Replacements in a minibinder against YtxJ

The target is the bacillithiol system redox-active protein YtxJ from Bacteroidota.

Target sequence: MHWIHLTGEEQLQHIVVKSQEKPQIIFKYSSLCLSSDIVLRKLQEKCCPESADFYFLDLLTYHSLSDKVAGLFHVHHESPQVLLISDGECVYEESHLAINAAELLAQAQLVS

Starting binder sequence: VSRERVLAVYRALFRARQAYKAGGDEEAFRAFYEELKELFKRLLARGALRDPGLLEELPPEEEYARLPPEEQYRRMNAALSRILERLR

The predicted pose of the binder on its target:
Amino acid sequence: MHWIHLTGEEQLQHIVVKSQEKPQIIFKYSSLCLSSDIVLRKLQEKCCPESADFYFLDLLTYHSLSDKVAGLFHVHHESPQVLLISDGECVYEESHLAINAAELLAQAQLVS
Amino acid sequence: VSRERVLAVYRALFRARQAYKAGGDEEAFRAFYEELKELFKRLLARGALRDPGLLEELPPEEEYARLPPEEQYRRMNAALSRILERLR
Repeated sequence: MHWIHLTGEEQLQHIVVKSQEKPQIIFKYSSLCLSSDIVLRKLQEKCCPESADFYFLDLLTYHSLSDKVAGLFHVHHESPQVLLISDGECVYEESHLAINAAELLAQAQLVS
Repeated sequence: VSRERVLAVYRALFRARQAYKAGGDEEAFRAFYEELKELFKRLLARGALRDPGLLEELPPEEEYARLPPEEQYRRMNAALSRILERLR
């Protein structure tokens, strides 16, 4: 499993453009949330880079970037959270322990 | 054509959920159920020879109305997802 680290606002435009041809997944992680480590492990066990591009956003380091993500994609912020971006829009999101890697991948395939 | 219509409903359901999470109206979310049910009935009639159980993915209205809004979303999303899989 290879994560693309989301560290700059310029990457958001790239995500929007790339989502036209390949699903984009943004995973919001916080080490202050114990559930983030549980979810991270589940995603690493199931997720395949061939099905989508996977971005890792460290919420403690990049708080303002996280705010921009919520605004750009019109999503209520949660932590941890996964967002699925297709055709420039967020079309699926889930948070906390409700995050299920198999479900996320299935949703990505539906929109690709 | 019919897959595109189901995708449009799938995206509309996501937007309704975000509006709900931002302090939105539970009643608008419940009204969405009737639109989905009618869409499913029309689509299922065409696919009933292939997928007779798809309408059963939605619980009866009485059961649905008692669910918390997040569970209402999950049930509707699951049903739409099953239909989209069959229309691929």

All structures and outcomes here are computational predictions, not measurements.

1. Up, down or flat: predicted binding with glutamate in place of Lys21, relative to the parent sequence (the best binder so far)? Result: Sharply down. Lys21, in the binder's first helix, rests against target His76 and forms a salt bridge with target Glu93. The mutant cannot be placed reliably on the target, plausibly because attraction to Glu93 becomes repulsion.

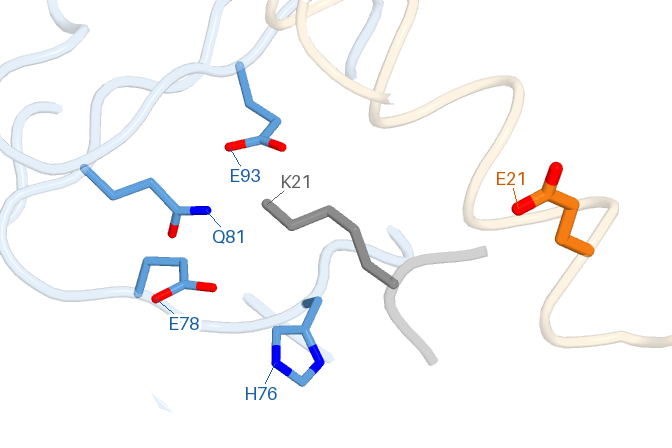
Glutamate in place of Lys21, overlaid on the parent's pose near target His76, Glu78 and Glu93, with the old side chain gray, the new one orange and target residues blue. These views use one predicted model apiece and draw its polar contacts as dashes; the text counts only contacts that most of the models share.

2. What is the expected affinity change with methionine in place of Leu7, aspartate in place of Gln18 and phenylalanine in place of Glu85? Result: A decrease. No dependable pose emerges. In the first helix, Leu7 has no steady contact, but Gln18 touches target Val75 and hydrogen-bonds to Glu93 and the His76 backbone. Glu85, in the fourth helix, leans on target Leu110. A shorter, acidic residue 18 may suit Glu93 poorly, though any of the replacements could contribute.

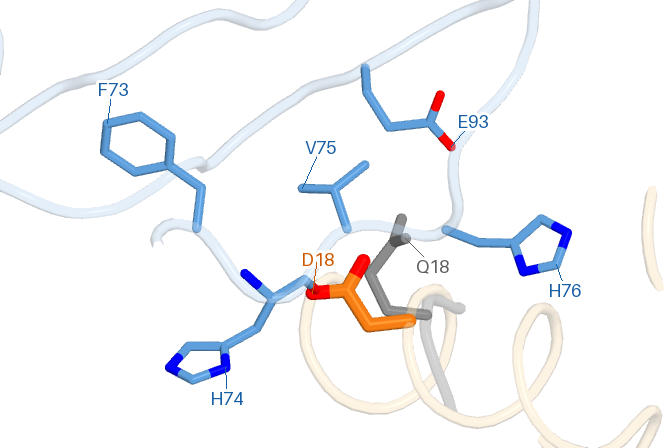
Aspartate in place of Gln18, overlaid on the parent's pose near target Val75, His76 and Glu93.

3. What happens to predicted binding when the binder carries proline in place of Ala28? Result: It improves, and this mutant becomes the parent sequence. Neither residue at this loop position makes steady contact, and the only new encounter brings binder Glu70 near the like-charged target Glu94. Contacts do not explain the gain; proline may stiffen the loop.

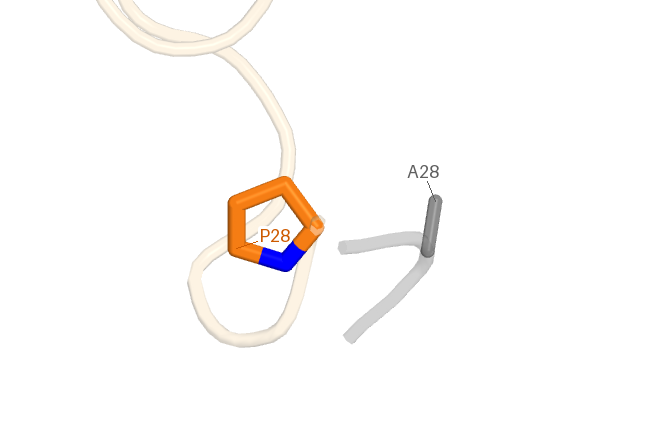
Proline in place of Ala28, with no target residue close enough to draw.

4. For the mutant with tyrosine in place of Arg17, which way does predicted binding move? Result: Steeply downward. From the first helix, Arg17 forms salt bridges with target Glu93 and Glu94 and a hydrogen bond to the Glu93 backbone. Neutral tyrosine cannot pair with those charges, which may be why the pose becomes uncertain.

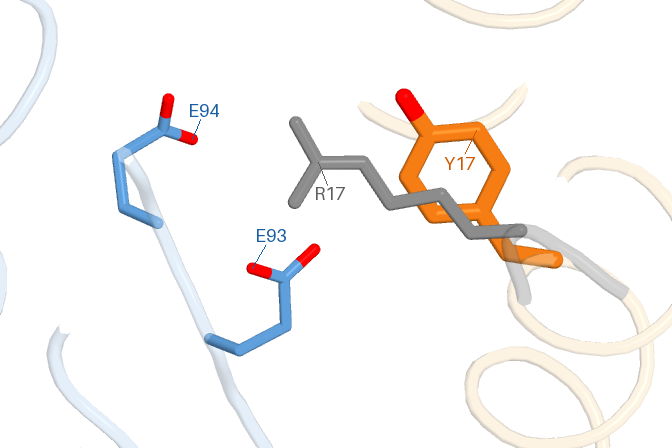
Tyrosine in place of Arg17, beside target Glu93 and Glu94.

5. Do arginine in place of Glu4, glutamate in place of Ala22 and phenylalanine in place of Tyr64 hurt predicted binding? Result: No, it is essentially unchanged, and the parent sequence stays. Ala22, in the first helix, only grazes target His76, whereas Glu22 packs against it and adds a hydrogen bond. Positions 4 and 64 remain off the interface. Even with a new salt bridge from binder Arg15 to target Glu89, the extra contacts bring no net benefit.

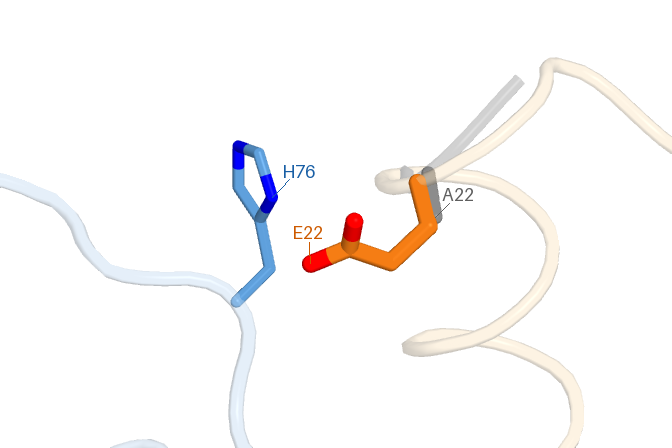
Glutamate in place of Ala22, beside target His76.

6. Up, down or flat: predicted binding with tryptophan in place of Phe14 and leucine in place of Tyr73? Result: Far down, with no reliable pose. Phe14, in the first helix, lies across the target strand from Cys90 to Glu93, while Tyr73, in the fourth, just brushes target Tyr92. Tryptophan may be too bulky here, but its effect cannot be separated from leucine's.

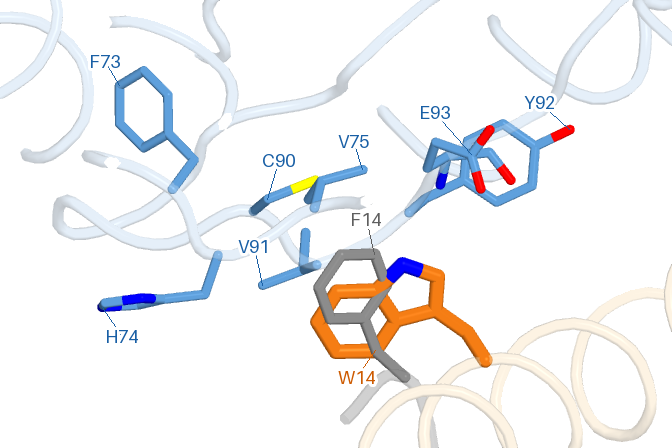
Tryptophan in place of Phe14, near target Val75 and the stretch from Cys90 to Glu93.

7. What is the expected affinity change with alanine in place of Arg17 and methionine in place of Arg88? Result: A large decrease. The mutant's placement is uncertain. Arg88, at the binder's tail, only skims target Gln109, so the likelier cause is losing Arg17's salt bridges to target Glu93 and Glu94, as with tyrosine earlier.

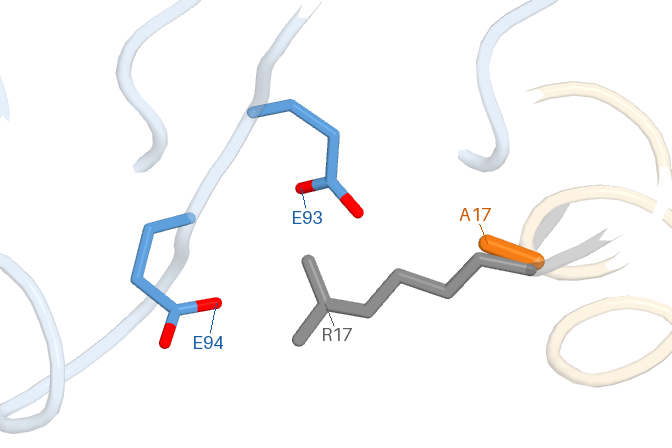
Alanine in place of Arg17, overlaid on the parent's pose beside target Glu93 and Glu94.

8. What happens to predicted binding when the binder carries glutamate in place of Arg3? Result: It deteriorates. Arg3, early in the first helix, hydrogen-bonds to the backbone of target Leu110, while Glu3 makes no steady contact. Glutamate is shorter and cannot donate to a backbone carbonyl, which probably explains the loss.

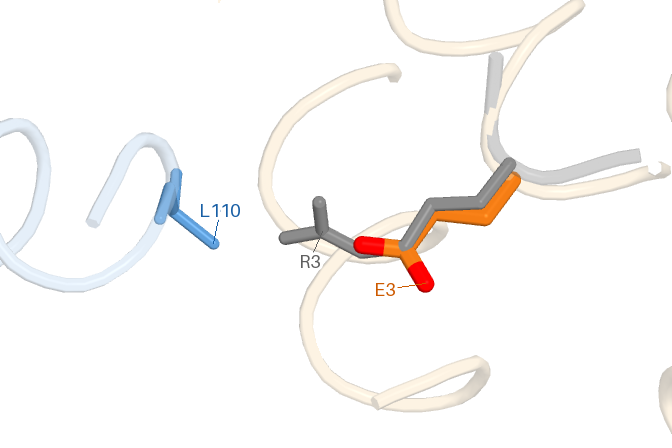
Glutamate in place of Arg3, near target Leu110.

9. For the mutant with tyrosine in place of Ala22, which way does predicted binding move? Result: Downward. The ring packs against target His76 more fully than alanine does, but binder Gln18 loses its hydrogen bonds to target Glu93 and the His76 backbone. The added bulk seems to cost more than it supplies.

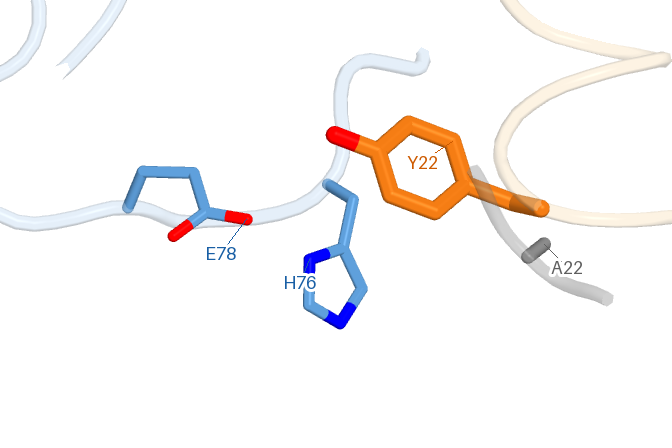
Tyrosine in place of Ala22, near target His76 and Glu78.

10. Do asparagine in place of Tyr10 and aspartate in place of Gln18 hurt predicted binding? Result: Yes, severely, and no trustworthy pose remains. Tyr10, in the first helix, covers target Val91 and Val111 and hydrogen-bonds to Gln107. Small, polar asparagine would probably leave those valines exposed, while aspartate again puts Gln18's hydrogen bonds at risk. Neither replacement is tested alone.

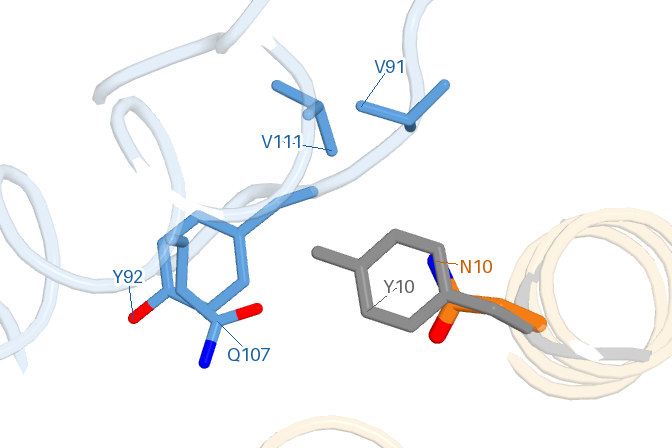
Asparagine in place of Tyr10, overlaid on the parent's pose near target Val91, Gln107 and Val111.

11. Up, down or flat: predicted binding with tyrosine in place of Arg3, phenylalanine in place of Leu84 and lysine in place of Arg88? Result: Sharply down, without a settled pose. All three original residues face the end of the target's last helix: Arg3 bonds to the Leu110 backbone, while Leu84 and Arg88 lightly touch Leu110 and Gln109, respectively. Losing Arg3's bond may contribute, as may crowding by two new rings.

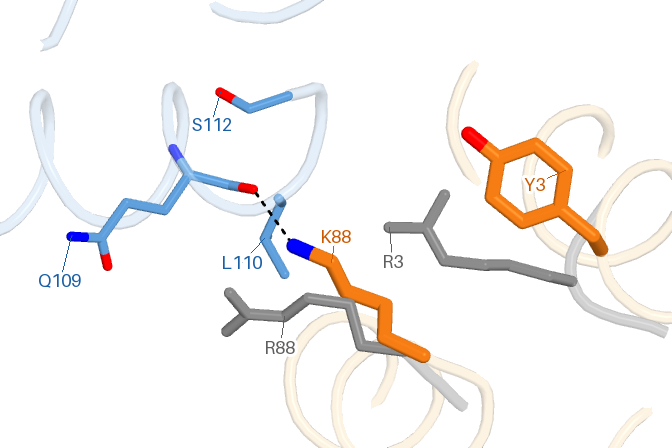
Tyrosine in place of Arg3 and lysine in place of Arg88, near target Gln109, Leu110 and Ser112.

12. What is the expected affinity change with lysine in place of Arg11 and serine in place of Ala22? Result: An increase, and both replacements enter the parent sequence. In the first helix, Lys11 keeps arginine's contact with target Val91 but trades a salt bridge with Asp87 for one with Glu89, against which it also packs. Binder Tyr10 gains packing on target Gln107, and binder Lys21 on target Glu78. Ser22, like alanine, hardly reaches target His76, so lysine looks the likelier cause.

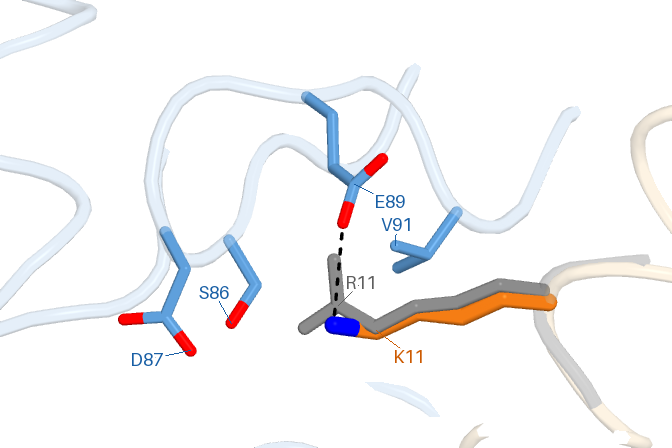
Lysine in place of Arg11, near target Asp87, Glu89 and Val91.

13. What happens to predicted binding when the binder carries glutamate in place of Ser22 and arginine in place of Ala31? Result: It stays level, and neither replacement is kept. Glu22 again packs and hydrogen-bonds with target His76 without evident benefit. Position 31, in the second helix, stays off the interface.

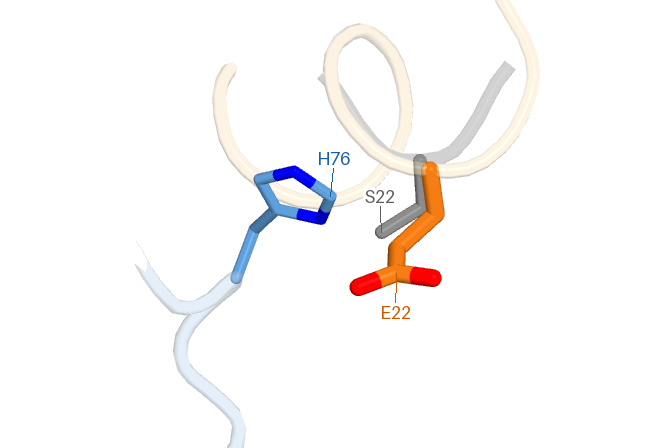
Glutamate in place of Ser22, beside target His76.

14. For the mutant with arginine in place of Lys11, which way does predicted binding move? Result: Downward. The salt bridge returns to target Asp87, and packing on target Glu89 disappears. This lone reversal supports lysine's role in the earlier gain: the charge is the same, but lysine apparently fits better alongside target Glu89 and Val91.

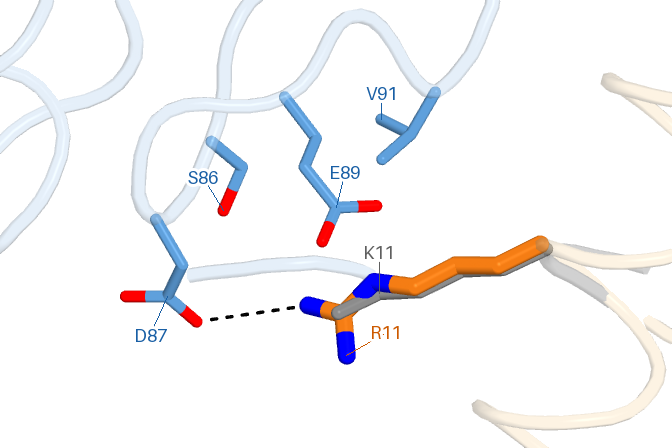
Arginine in place of Lys11, near target Asp87, Glu89 and Val91.

15. Do glutamate in place of Ser22, glycine in place of Asp25 and arginine in place of Ala65 hurt predicted binding? Result: No, they help, and all three join the parent sequence. Glu22 engages target His76 as before, while binder Lys21 stops packing on target Glu78. Position 25, in a loop, and position 65, in the third helix, have no steady contacts. Since earlier mutants carrying Glu22 were level, its contacts do not clearly explain the gain.

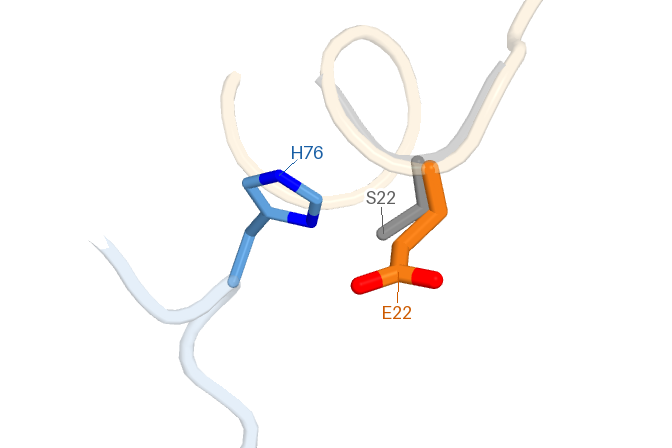
Glutamate in place of Ser22, next to target His76.

16. Up, down or flat: predicted binding with tyrosine in place of Phe40? Result: Down. Neither residue at this second-helix position makes steady contact with the target, so the interface offers no explanation. The added hydroxyl might disturb the binder's own packing.

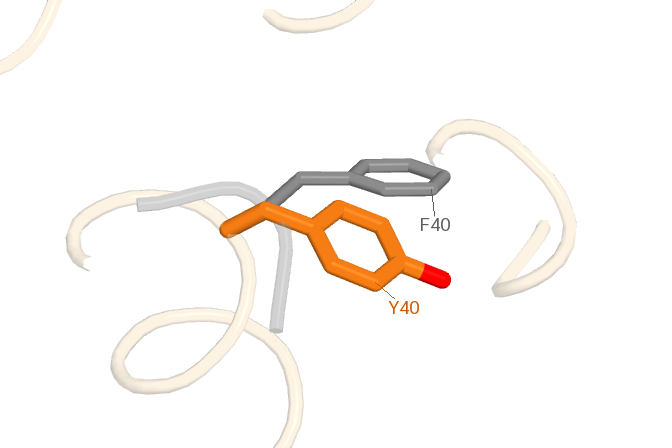
Tyrosine in place of Phe40, with no target residue close enough to draw.

17. What is the expected affinity change with arginine in place of each of Glu4, Lys11 and Glu85? Result: A decrease. Position 4 remains out of contact, and position 85 only grazes target Leu110 either way. Arg11 swaps target Glu89 for Asp87, and binder Tyr10 loses its packing on target Gln107. Arg11, already unfavorable alone, could account for the decline.

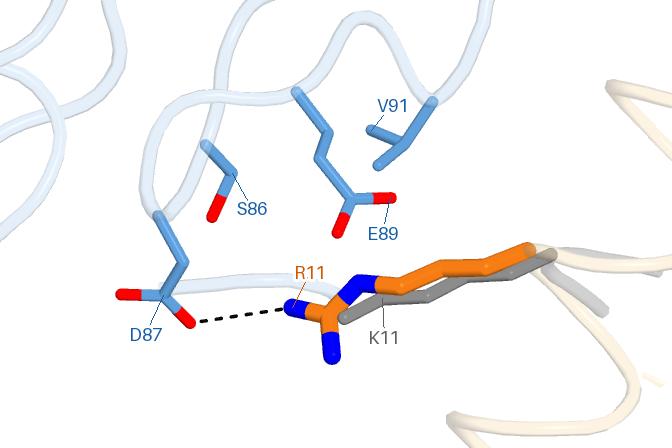
Arginine in place of Lys11, near target Asp87, Glu89 and Val91.

18. What happens to predicted binding when the binder carries arginine in place of Lys11, aspartate in place of Glu26 and arginine in place of Glu85? Result: It deteriorates. Loop position 26 has no steady contact, and position 85 still just brushes target Leu110. Binder residues 11 and 10 again lose their packing on target Glu89 and Gln107, respectively, pointing once more to Arg11.

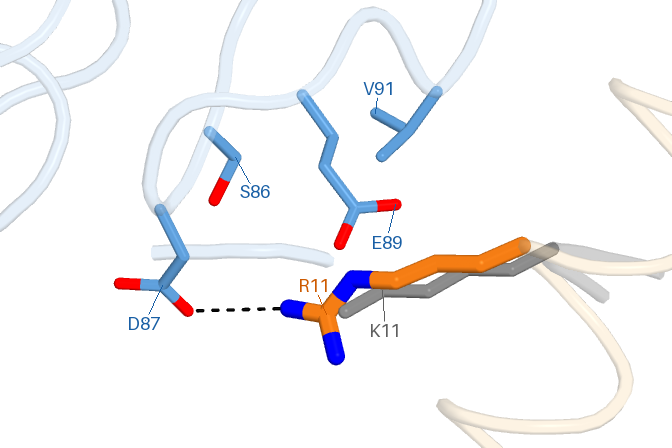
Arginine in place of Lys11, beside target Asp87, Glu89 and Val91.

The best design is mutant 15, which carries Lys11, Glu22, Gly25, Pro28 and Arg65 and is predicted to bind far better than the starting binder.

Final binder sequence: VSRERVLAVYKALFRARQAYKEGGGEEPFRAFYEELKELFKRLLARGALRDPGLLEELPPEEEYRRLPPEEQYRRMNAALSRILERLR

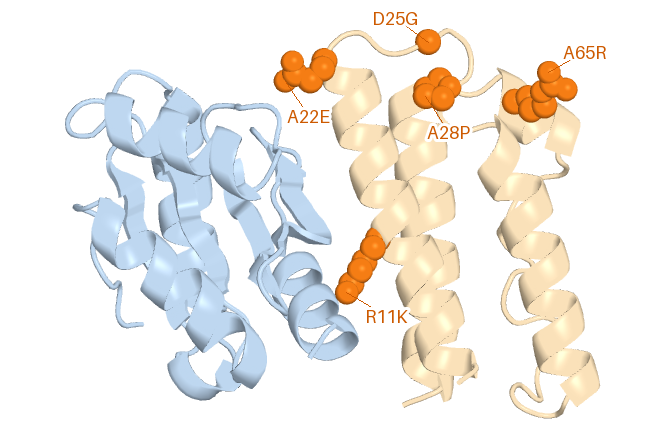
The whole final complex, with the target pale blue, the binder pale orange and side chains that differ from the start as orange spheres.

Against this target, the predictions favor a first helix that combines aromatic packing with positive charge. Binder Tyr10 and Phe14 cover the target surface around Val75, Val91 and Val111. Binder Lys11 pairs with target Glu89, Arg17 with Glu93 and Glu94, and Lys21 with Glu78 and Glu93. Hydrogen-bond donors suit binder positions 3 and 18, where arginine and glutamine reach the backbone of target Leu110 and His76. Binder Arg74, Asn77 and Ser81, never varied, add polar contacts with target Glu94 and Gln107. Away from the interface, proline is favored at binder position 28, and phenylalanine over tyrosine at 40.

The predictions disfavor glutamate at binder positions 3 and 21, neutral residues at 17, arginine at 11 and tyrosine at 22, where glutamate is tolerated. Asparagine at 10, tryptophan at 14 and aspartate at 18 also look best avoided, though each is tested only alongside other replacements.